# Mutating a minibinder against a DUF3791 domain-containing protein

The binding site on this DUF3791 domain-containing protein from Bacteroidales poses a problem of mixed chemistry. Its helices present aliphatic side chains and tyrosines alongside several glutamates and a lysine. A binder has to cover the nonpolar surface while leaving the polar groups either in water or paired with suitable partners.

Target sequence: MLPYLVELTREERILGFVATSIETLSRRLNRPYIEVYAAMKESGALQYMVDCYEPLHTQSREYVDDSILEFIHNRNISI

Starting minibinder, 85 residues: MSFKEIAEKYSRKLRKAYREDPSQIDSIRAQLRAEFSENIGDGAADIFADIFFDLFLGNGDSYDEEEVIEAAEDFIEWAIEVLNQ

Computed backbone of the complex, before any changes:
Amino acid sequence: MLPYLVELTREERILGFVATSIETLSRRLNRPYIEVYAAMKESGALQYMVDCYEPLHTQSREYVDDSILEFIHNRNISI
Amino acid sequence: MSFKEIAEKYSRKLRKAYREDPSQIDSIRAQLRAEFSENIGDGAADIFADIFFDLFLGNGDSYDEEEVIEAAEDFIEWAIEVLNQ
């Protein structure tokens, strides 16, 4: 693909941020991708990440993953 | 074609390929990426293709294919909702 500089929209950046977070949580937890995704969806963590994208995406990976897990666990979803 | 229709189409193609001819999977990925790119641009198309295939690749040995395909369809539907905000 010829790389001309195409700026991603905010929504596209959010999707990439979510996809990356599912991957890193899956590796950190040693759990299948679909289990992490399901927990994030059921808890509302997906919407939380959309709503809070700006302050979250600039933080460390560890901080982000900790925040997502805390959000999920506060809603009594085991993962 | 809507993103939902694209996602449903390629989920069916992938499901069939997994059962009948796994050598087709790379071609299906390229086709899916091209379909998304026509509708949303290369950045989002790459993200959607990666999401779709990470669900298949990241769970392949551990989960029933039908469950993985259903999760991929669900994730893509959610992602389309985000893009339409």

Each mutant is made from the best design so far, called the incumbent, and is compared with it. All structures and effects on binding are computed rather than measured, and they may be mistaken.

In the starting model, the binder meets the target mainly through helices 3 and 4. Binder residues I47, F48, W78, A79, V82 and L83 gather around the target's L15. A second group, including binder residues L55, N59, Y63, D74 and F75, lies along the target segment from P32 to K41.

## F75Y

The binder carrying F75Y is predicted to match the incumbent in binding the target. On helix 4, F75 rests against the target's I22 and Y37, and its backbone hydrogen-bonds to Y37. Tyrosine preserves these interactions, but its hydroxyl finds no steady partner on the target, and binder W78 loses touch with target V50. Either ring appears to serve, and phenylalanine stays.

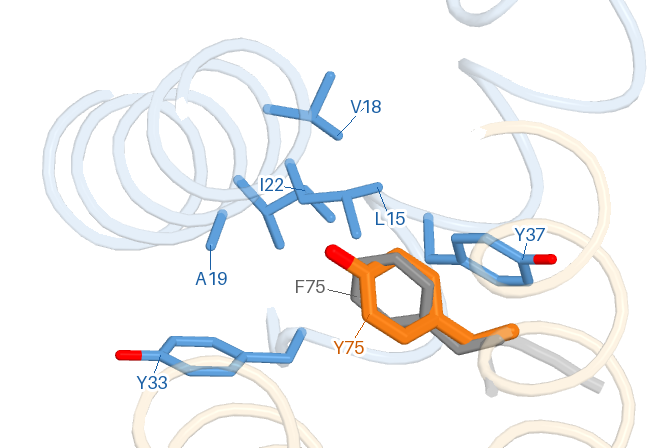
F75Y near target residues including I22, Y33 and Y37, with the old side chain in gray, the new one in orange and the target's residues in blue. Dashes in these pictures mark polar contacts in a single prediction; the text goes by what most predictions agree on, which may be fewer bonds.

## D42P

With D42P, predicted binding holds steady. Neither aspartate nor proline makes a lasting contact with the target from this position at the start of helix 3. Proline is often tolerated in the first turn of a helix, which may explain why it costs nothing evident. The mutation is not kept.

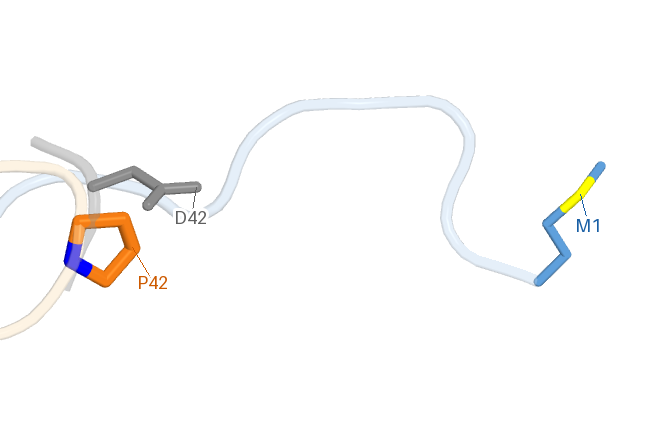
D42P, with the target's M1.

## D74N

D74N is predicted to be affinity-reducing. On helix 4, D74 lies against the target's Y37 and K41, hydrogen-bonding to the tyrosine and forming a salt bridge with the lysine. Asparagine hydrogen-bonds to both but has no charge to offer, so the missing salt bridge is a likely cause. Binder I47 also parts from target E12 and L15, and binder W78 from target V50. Aspartate is retained.

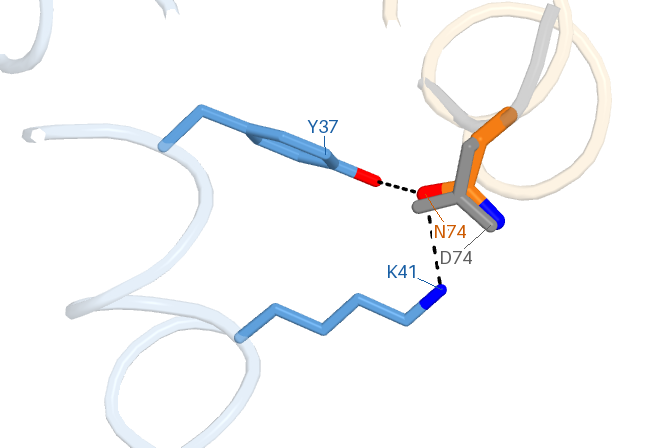
D74N, with the target's Y37 and K41.

## L83M

Under L83M, computed affinity for the target is essentially unchanged. Near the end of helix 4, leucine and methionine both touch the target's E11, E12 and L15, although the mutant loses the contact between binder W78 and target V50. A flexible nonpolar chain seems to cover this patch about as well as a branched one. Leucine remains.

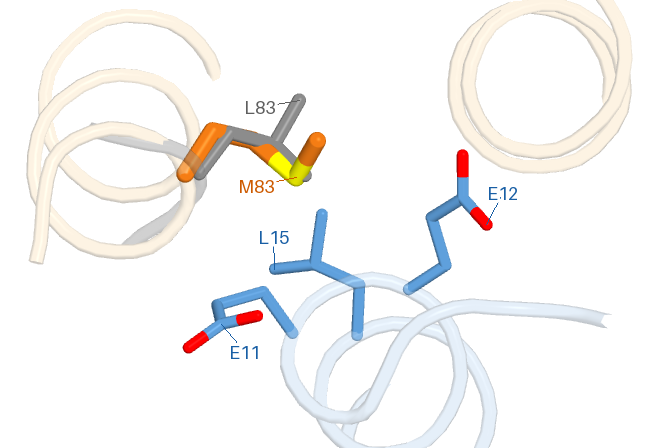
L83M, with the target's E11, E12 and L15.

## V82I

The V82I mutant is expected to bind about as well as the incumbent. Isoleucine adds a carbon to this helix 4 side chain but reaches the same target residues as valine, E11 and L15. Elsewhere, binder D74 no longer rests against target Y37. The added bulk brings no clear benefit and is not adopted.

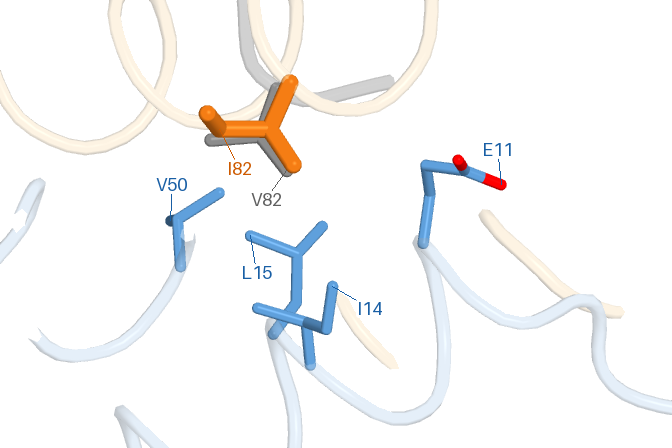
V82I, with the target's E11, I14, L15 and V50.

## A44R

With A44R, modelled binding stays level. On helix 3, A44 touches the target's E12, and arginine adds a salt bridge to that contact. Binder D54 also moves away from the like charge of target E23. However, binder I47 loses target L15 and binder F75 loses target I22, so poorer packing may offset the electrostatic gains. Alanine stays.

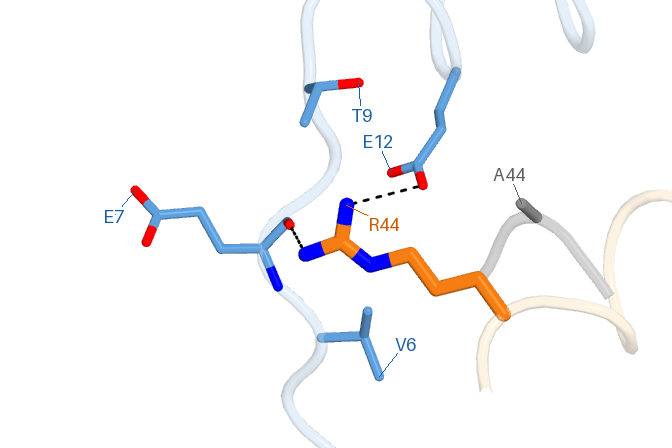
A44R, with the target's V6, E7, T9 and E12.

## D74L

D74L is computed to be strongly affinity-reducing. Leucine is close to aspartate in size, but its side chain can neither hydrogen-bond to the target's Y37 nor pair with its K41. The mutant cannot be placed reliably on the target, so its contacts are unknown. Together with D74N, the result suggests that losing the charge is costly and losing all polarity much more so. The starting design remains the incumbent.

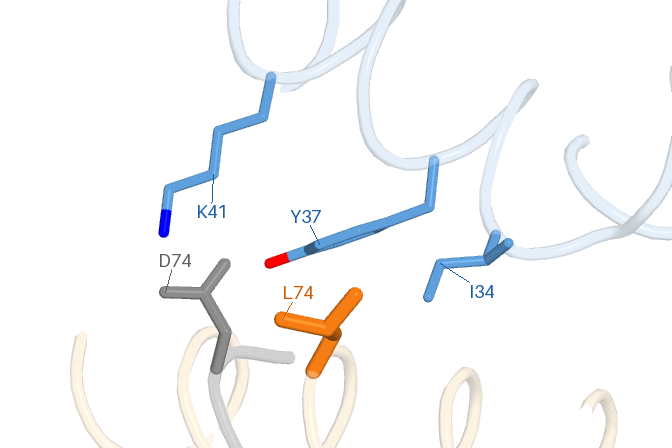
D74L, with the target's I34, Y37 and K41.

## N59S

Under N59S, predicted affinity goes up. At the end of helix 3, serine does what asparagine does, touching the target's I34 and hydrogen-bonding to its backbone. The gain appears next door, where binder G58 forms a backbone-to-backbone hydrogen bond with target Y33. The shorter side chain may let the two main chains approach more closely. Packing is lost between binder D74 and target Y37 and between binder V82 and target E11, but this mutant becomes the incumbent.

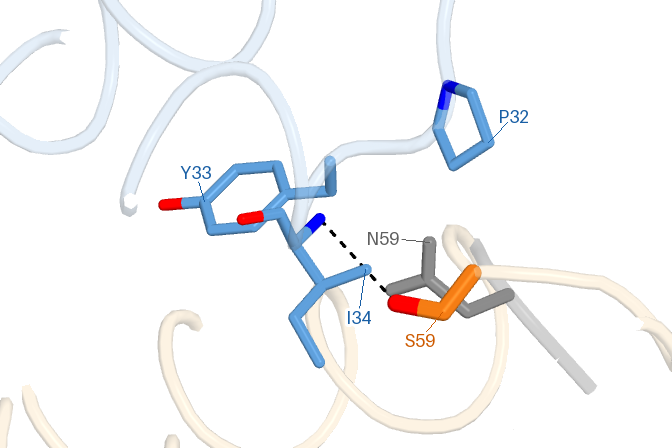
N59S, with the target's P32, Y33 and I34.

## L55I

The binder carrying L55I is predicted to underperform the new incumbent. On helix 3, L55 sits against the target's Y33 and I34, whereas isoleucine only grazes Y33. Binder S59 also loses its hydrogen bond to the backbone of target I34, although binder D74 and V82 recover their earlier packing. Because the two side chains are isomers, shape is the probable cause: branching next to the backbone seems to fill this space less well. Leucine is retained.

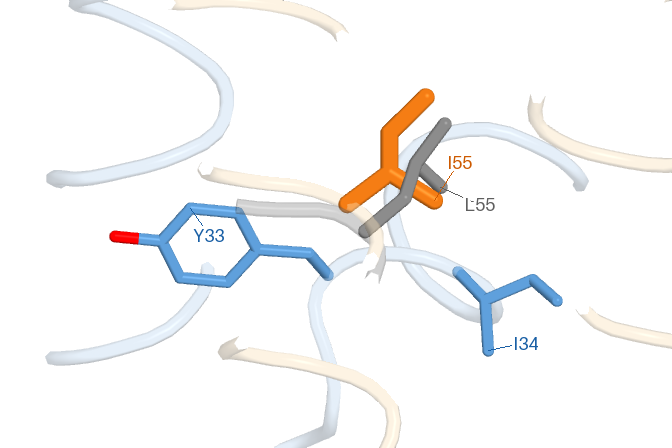
L55I, with the target's Y33 and I34.

## G41S

With G41S, predicted binding improves. G41 lies in the loop before helix 3 and has no persistent contact with the target. Serine forms a hydrogen bond to the target's E12, with no other contact changing. A hydroxyl is a good donor to a carboxylate, and this bond plausibly accounts for the gain. G41S is carried forward alongside N59S.

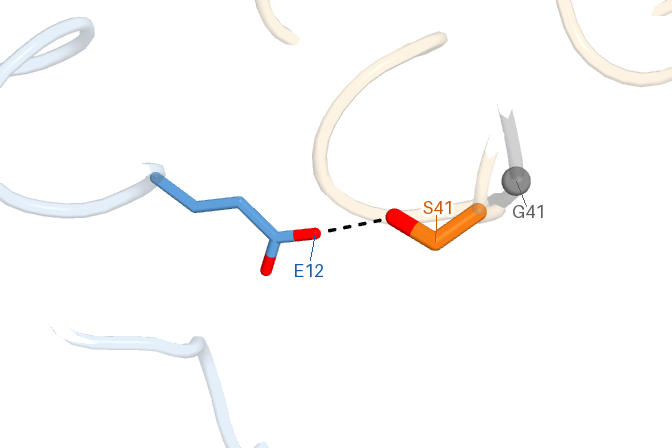
G41S, with the target's E12.

## A79Q

The prediction for A79Q is a large reduction in affinity. On helix 4, both alanine and glutamine touch the target's L15. Binder F75 loses target Y33, while binder F48 and I51 gain contacts with target L15 and A19, respectively. These changes do not explain so large a drop. One possibility is that the polar amide gives up water beside a leucine that cannot hydrogen-bond to it. The mutation is discarded.

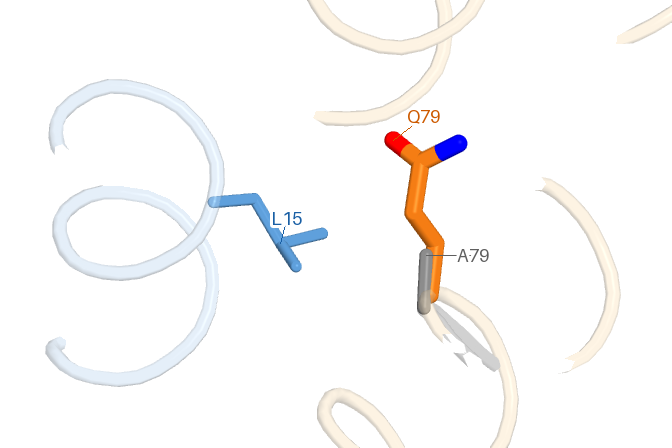
A79Q, with the target's L15.

## I51V

Under I51V, computed affinity rises. In the incumbent, I51 on helix 3 only brushes the target's A19, whereas the smaller valine settles against it. Trimming the side chain may let the helix seat more comfortably. That reading is tentative, since binder A44 loses target E12 and binder F75 loses target I22 and Y33. I51V joins the incumbent.

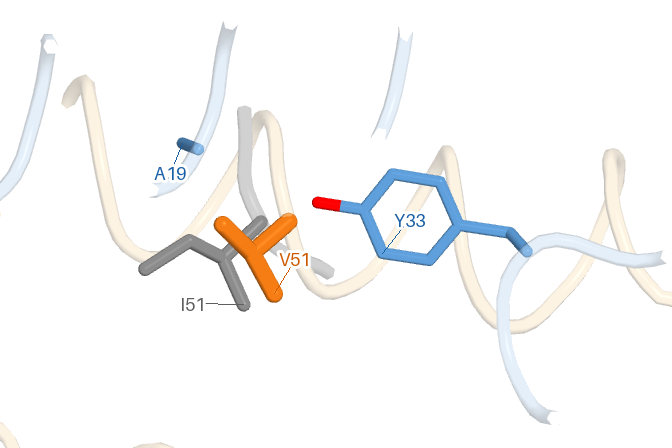
I51V, with the target's A19 and Y33.

## A7L

The binder carrying A7L is predicted to outperform the incumbent. The position lies on helix 1, where neither residue has a steady contact with the target. Binder V82 regains target E11, while binder V51 loses target A19 and binder S59 loses its hydrogen bond to target I34. The contacts do not explain the improvement, though leucine might pack better within the binder's own fold. A7L is kept.

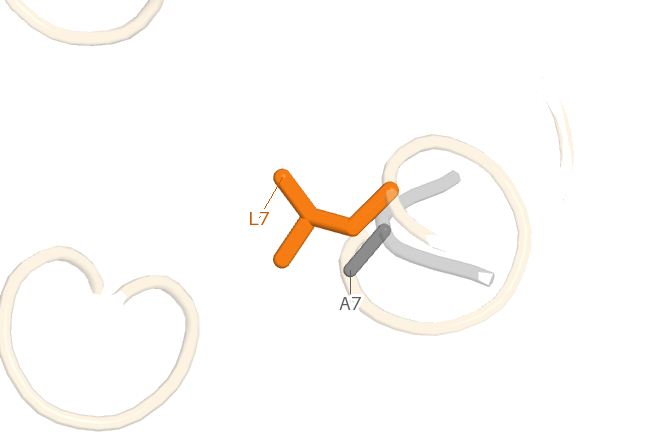
A7L, with no target residue close enough to be drawn.

## D50S

With D50S, binding is expected to hold steady. On helix 3, D50 makes only glancing contact with the target's M1, and serine makes none that lasts. The acidic group therefore appears to contribute little to the interface, and the incumbent stands.

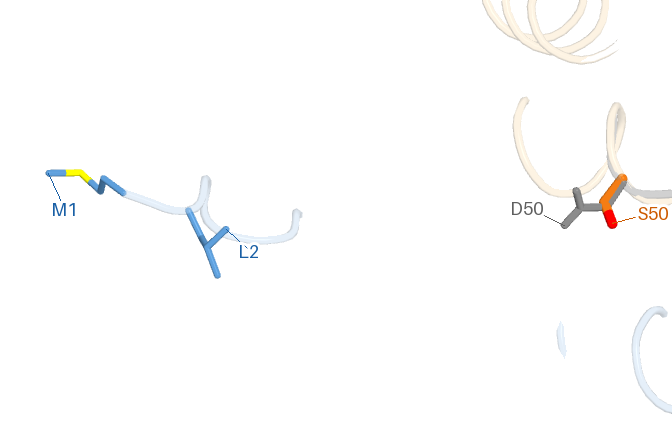
D50S, with the target's M1 and L2.

## A79W

A79W is predicted to be roughly affinity-neutral. Where alanine touches only the target's L15, tryptophan also reaches E11 and I14, and the binder shifts on the target. The backbone of binder G43 now hydrogen-bonds to target E12, binder F48 meets target L15, and binder V51 meets target Y33. Binder I47 loses target E12 and G16, and binder D54 moves away from target E23.

The gains and losses seem to balance, and alanine stays. Since so large a residue is tolerated, the penalty for glutamine more likely reflects polarity than size.

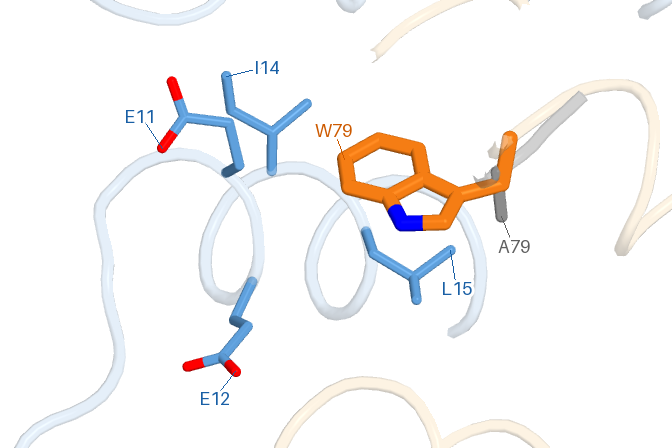
A79W, with the target's E11, E12, I14 and L15.

## Q85H

Under Q85H, modelled affinity stays about the same. The binder's C-terminal glutamine only skims the target's E11 and V50, and histidine makes no stable contact. This position seems peripheral to the interface, and the mutation is not adopted.

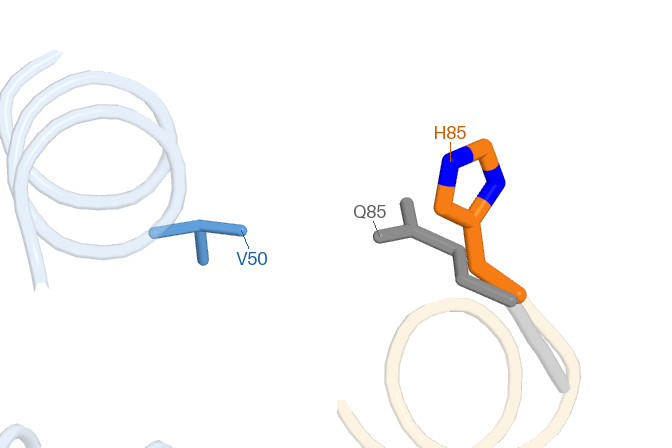
Q85H, with the target's V50.

## D50Q

The D50Q mutant is predicted to bind on a par with the incumbent. Glutamine trades aspartate's faint contact with the target's M1 for faint contacts with its A19 and T20. Binder V51 regains target A19, binder S59 recovers its hydrogen bond to target I34, and binder D54 is no longer near target E23. These changes look favorable but yield no clear gain, so aspartate remains.

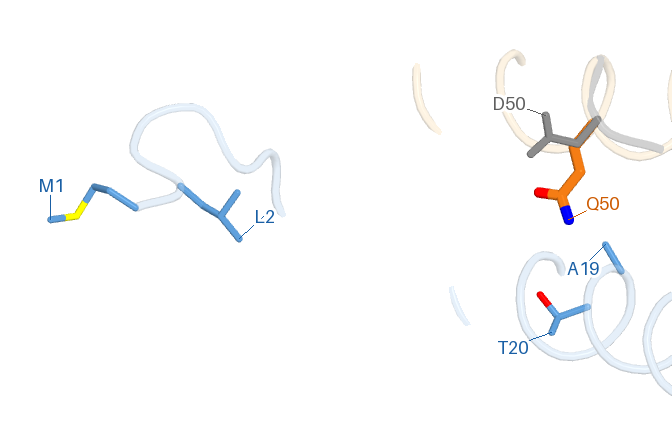
D50Q, with the target's M1, L2, A19 and T20.

## The design carrying A7L, G41S, I51V and N59S

The best design overall combines these four mutations. It is predicted to bind far better than the starting design, and its interface is modelled with confidence.

Final sequence: MSFKEILEKYSRKLRKAYREDPSQIDSIRAQLRAEFSENISDGAADIFADVFFDLFLGSGDSYDEEEVIEAAEDFIEWAIEVLNQ

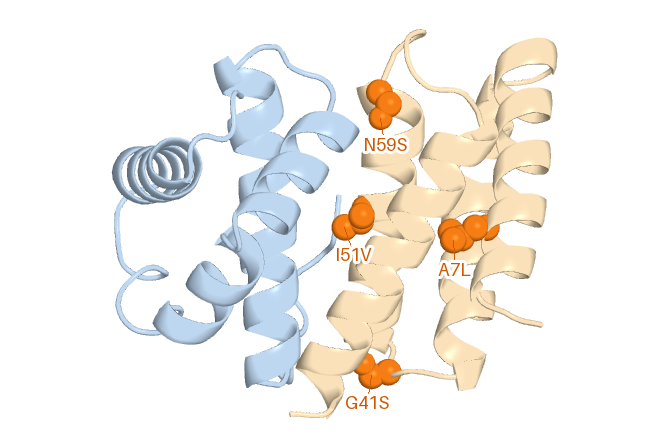
The whole final complex, with the target in pale blue, the binder in pale orange and the side chains that differ from the start as orange spheres.

The predictions favor a nonpolar surface around the target's L15, supplied by binder residues I47, W78, A79, V82 and L83, with W78 extending to target V18, L46 and V50. This region accepts some variation in shape, including tryptophan at binder position 79, isoleucine at 82 and methionine at 83, although none is an improvement. Polar glutamine at 79 is strongly disfavored.

Along the target's P32 to K41, the predictions favor aspartate at binder position 74, where it pairs with target K41 and hydrogen-bonds to target Y37. Asparagine and especially leucine are best avoided there. Binder position 55 prefers leucine to isoleucine against target Y33 and I34, while position 75 accepts phenylalanine or tyrosine. Serine is preferred to asparagine at 59, beside the backbone hydrogen bond from binder G58 to target Y33. Binder Y63 and A71 complete the cover over target I34, though alternatives to them are untested.

Elsewhere, the predictions favor a small hydrogen-bond donor at binder position 41 facing target E12, valine over isoleucine at 51, and leucine over alanine at 7, away from the interface. Neither an extra salt bridge from position 44 nor extra bulk around target L15 brings a net predicted gain. The favored binder keeps its nonpolar cover and its charge pair with target K41, and refines the fit around them with small side chains.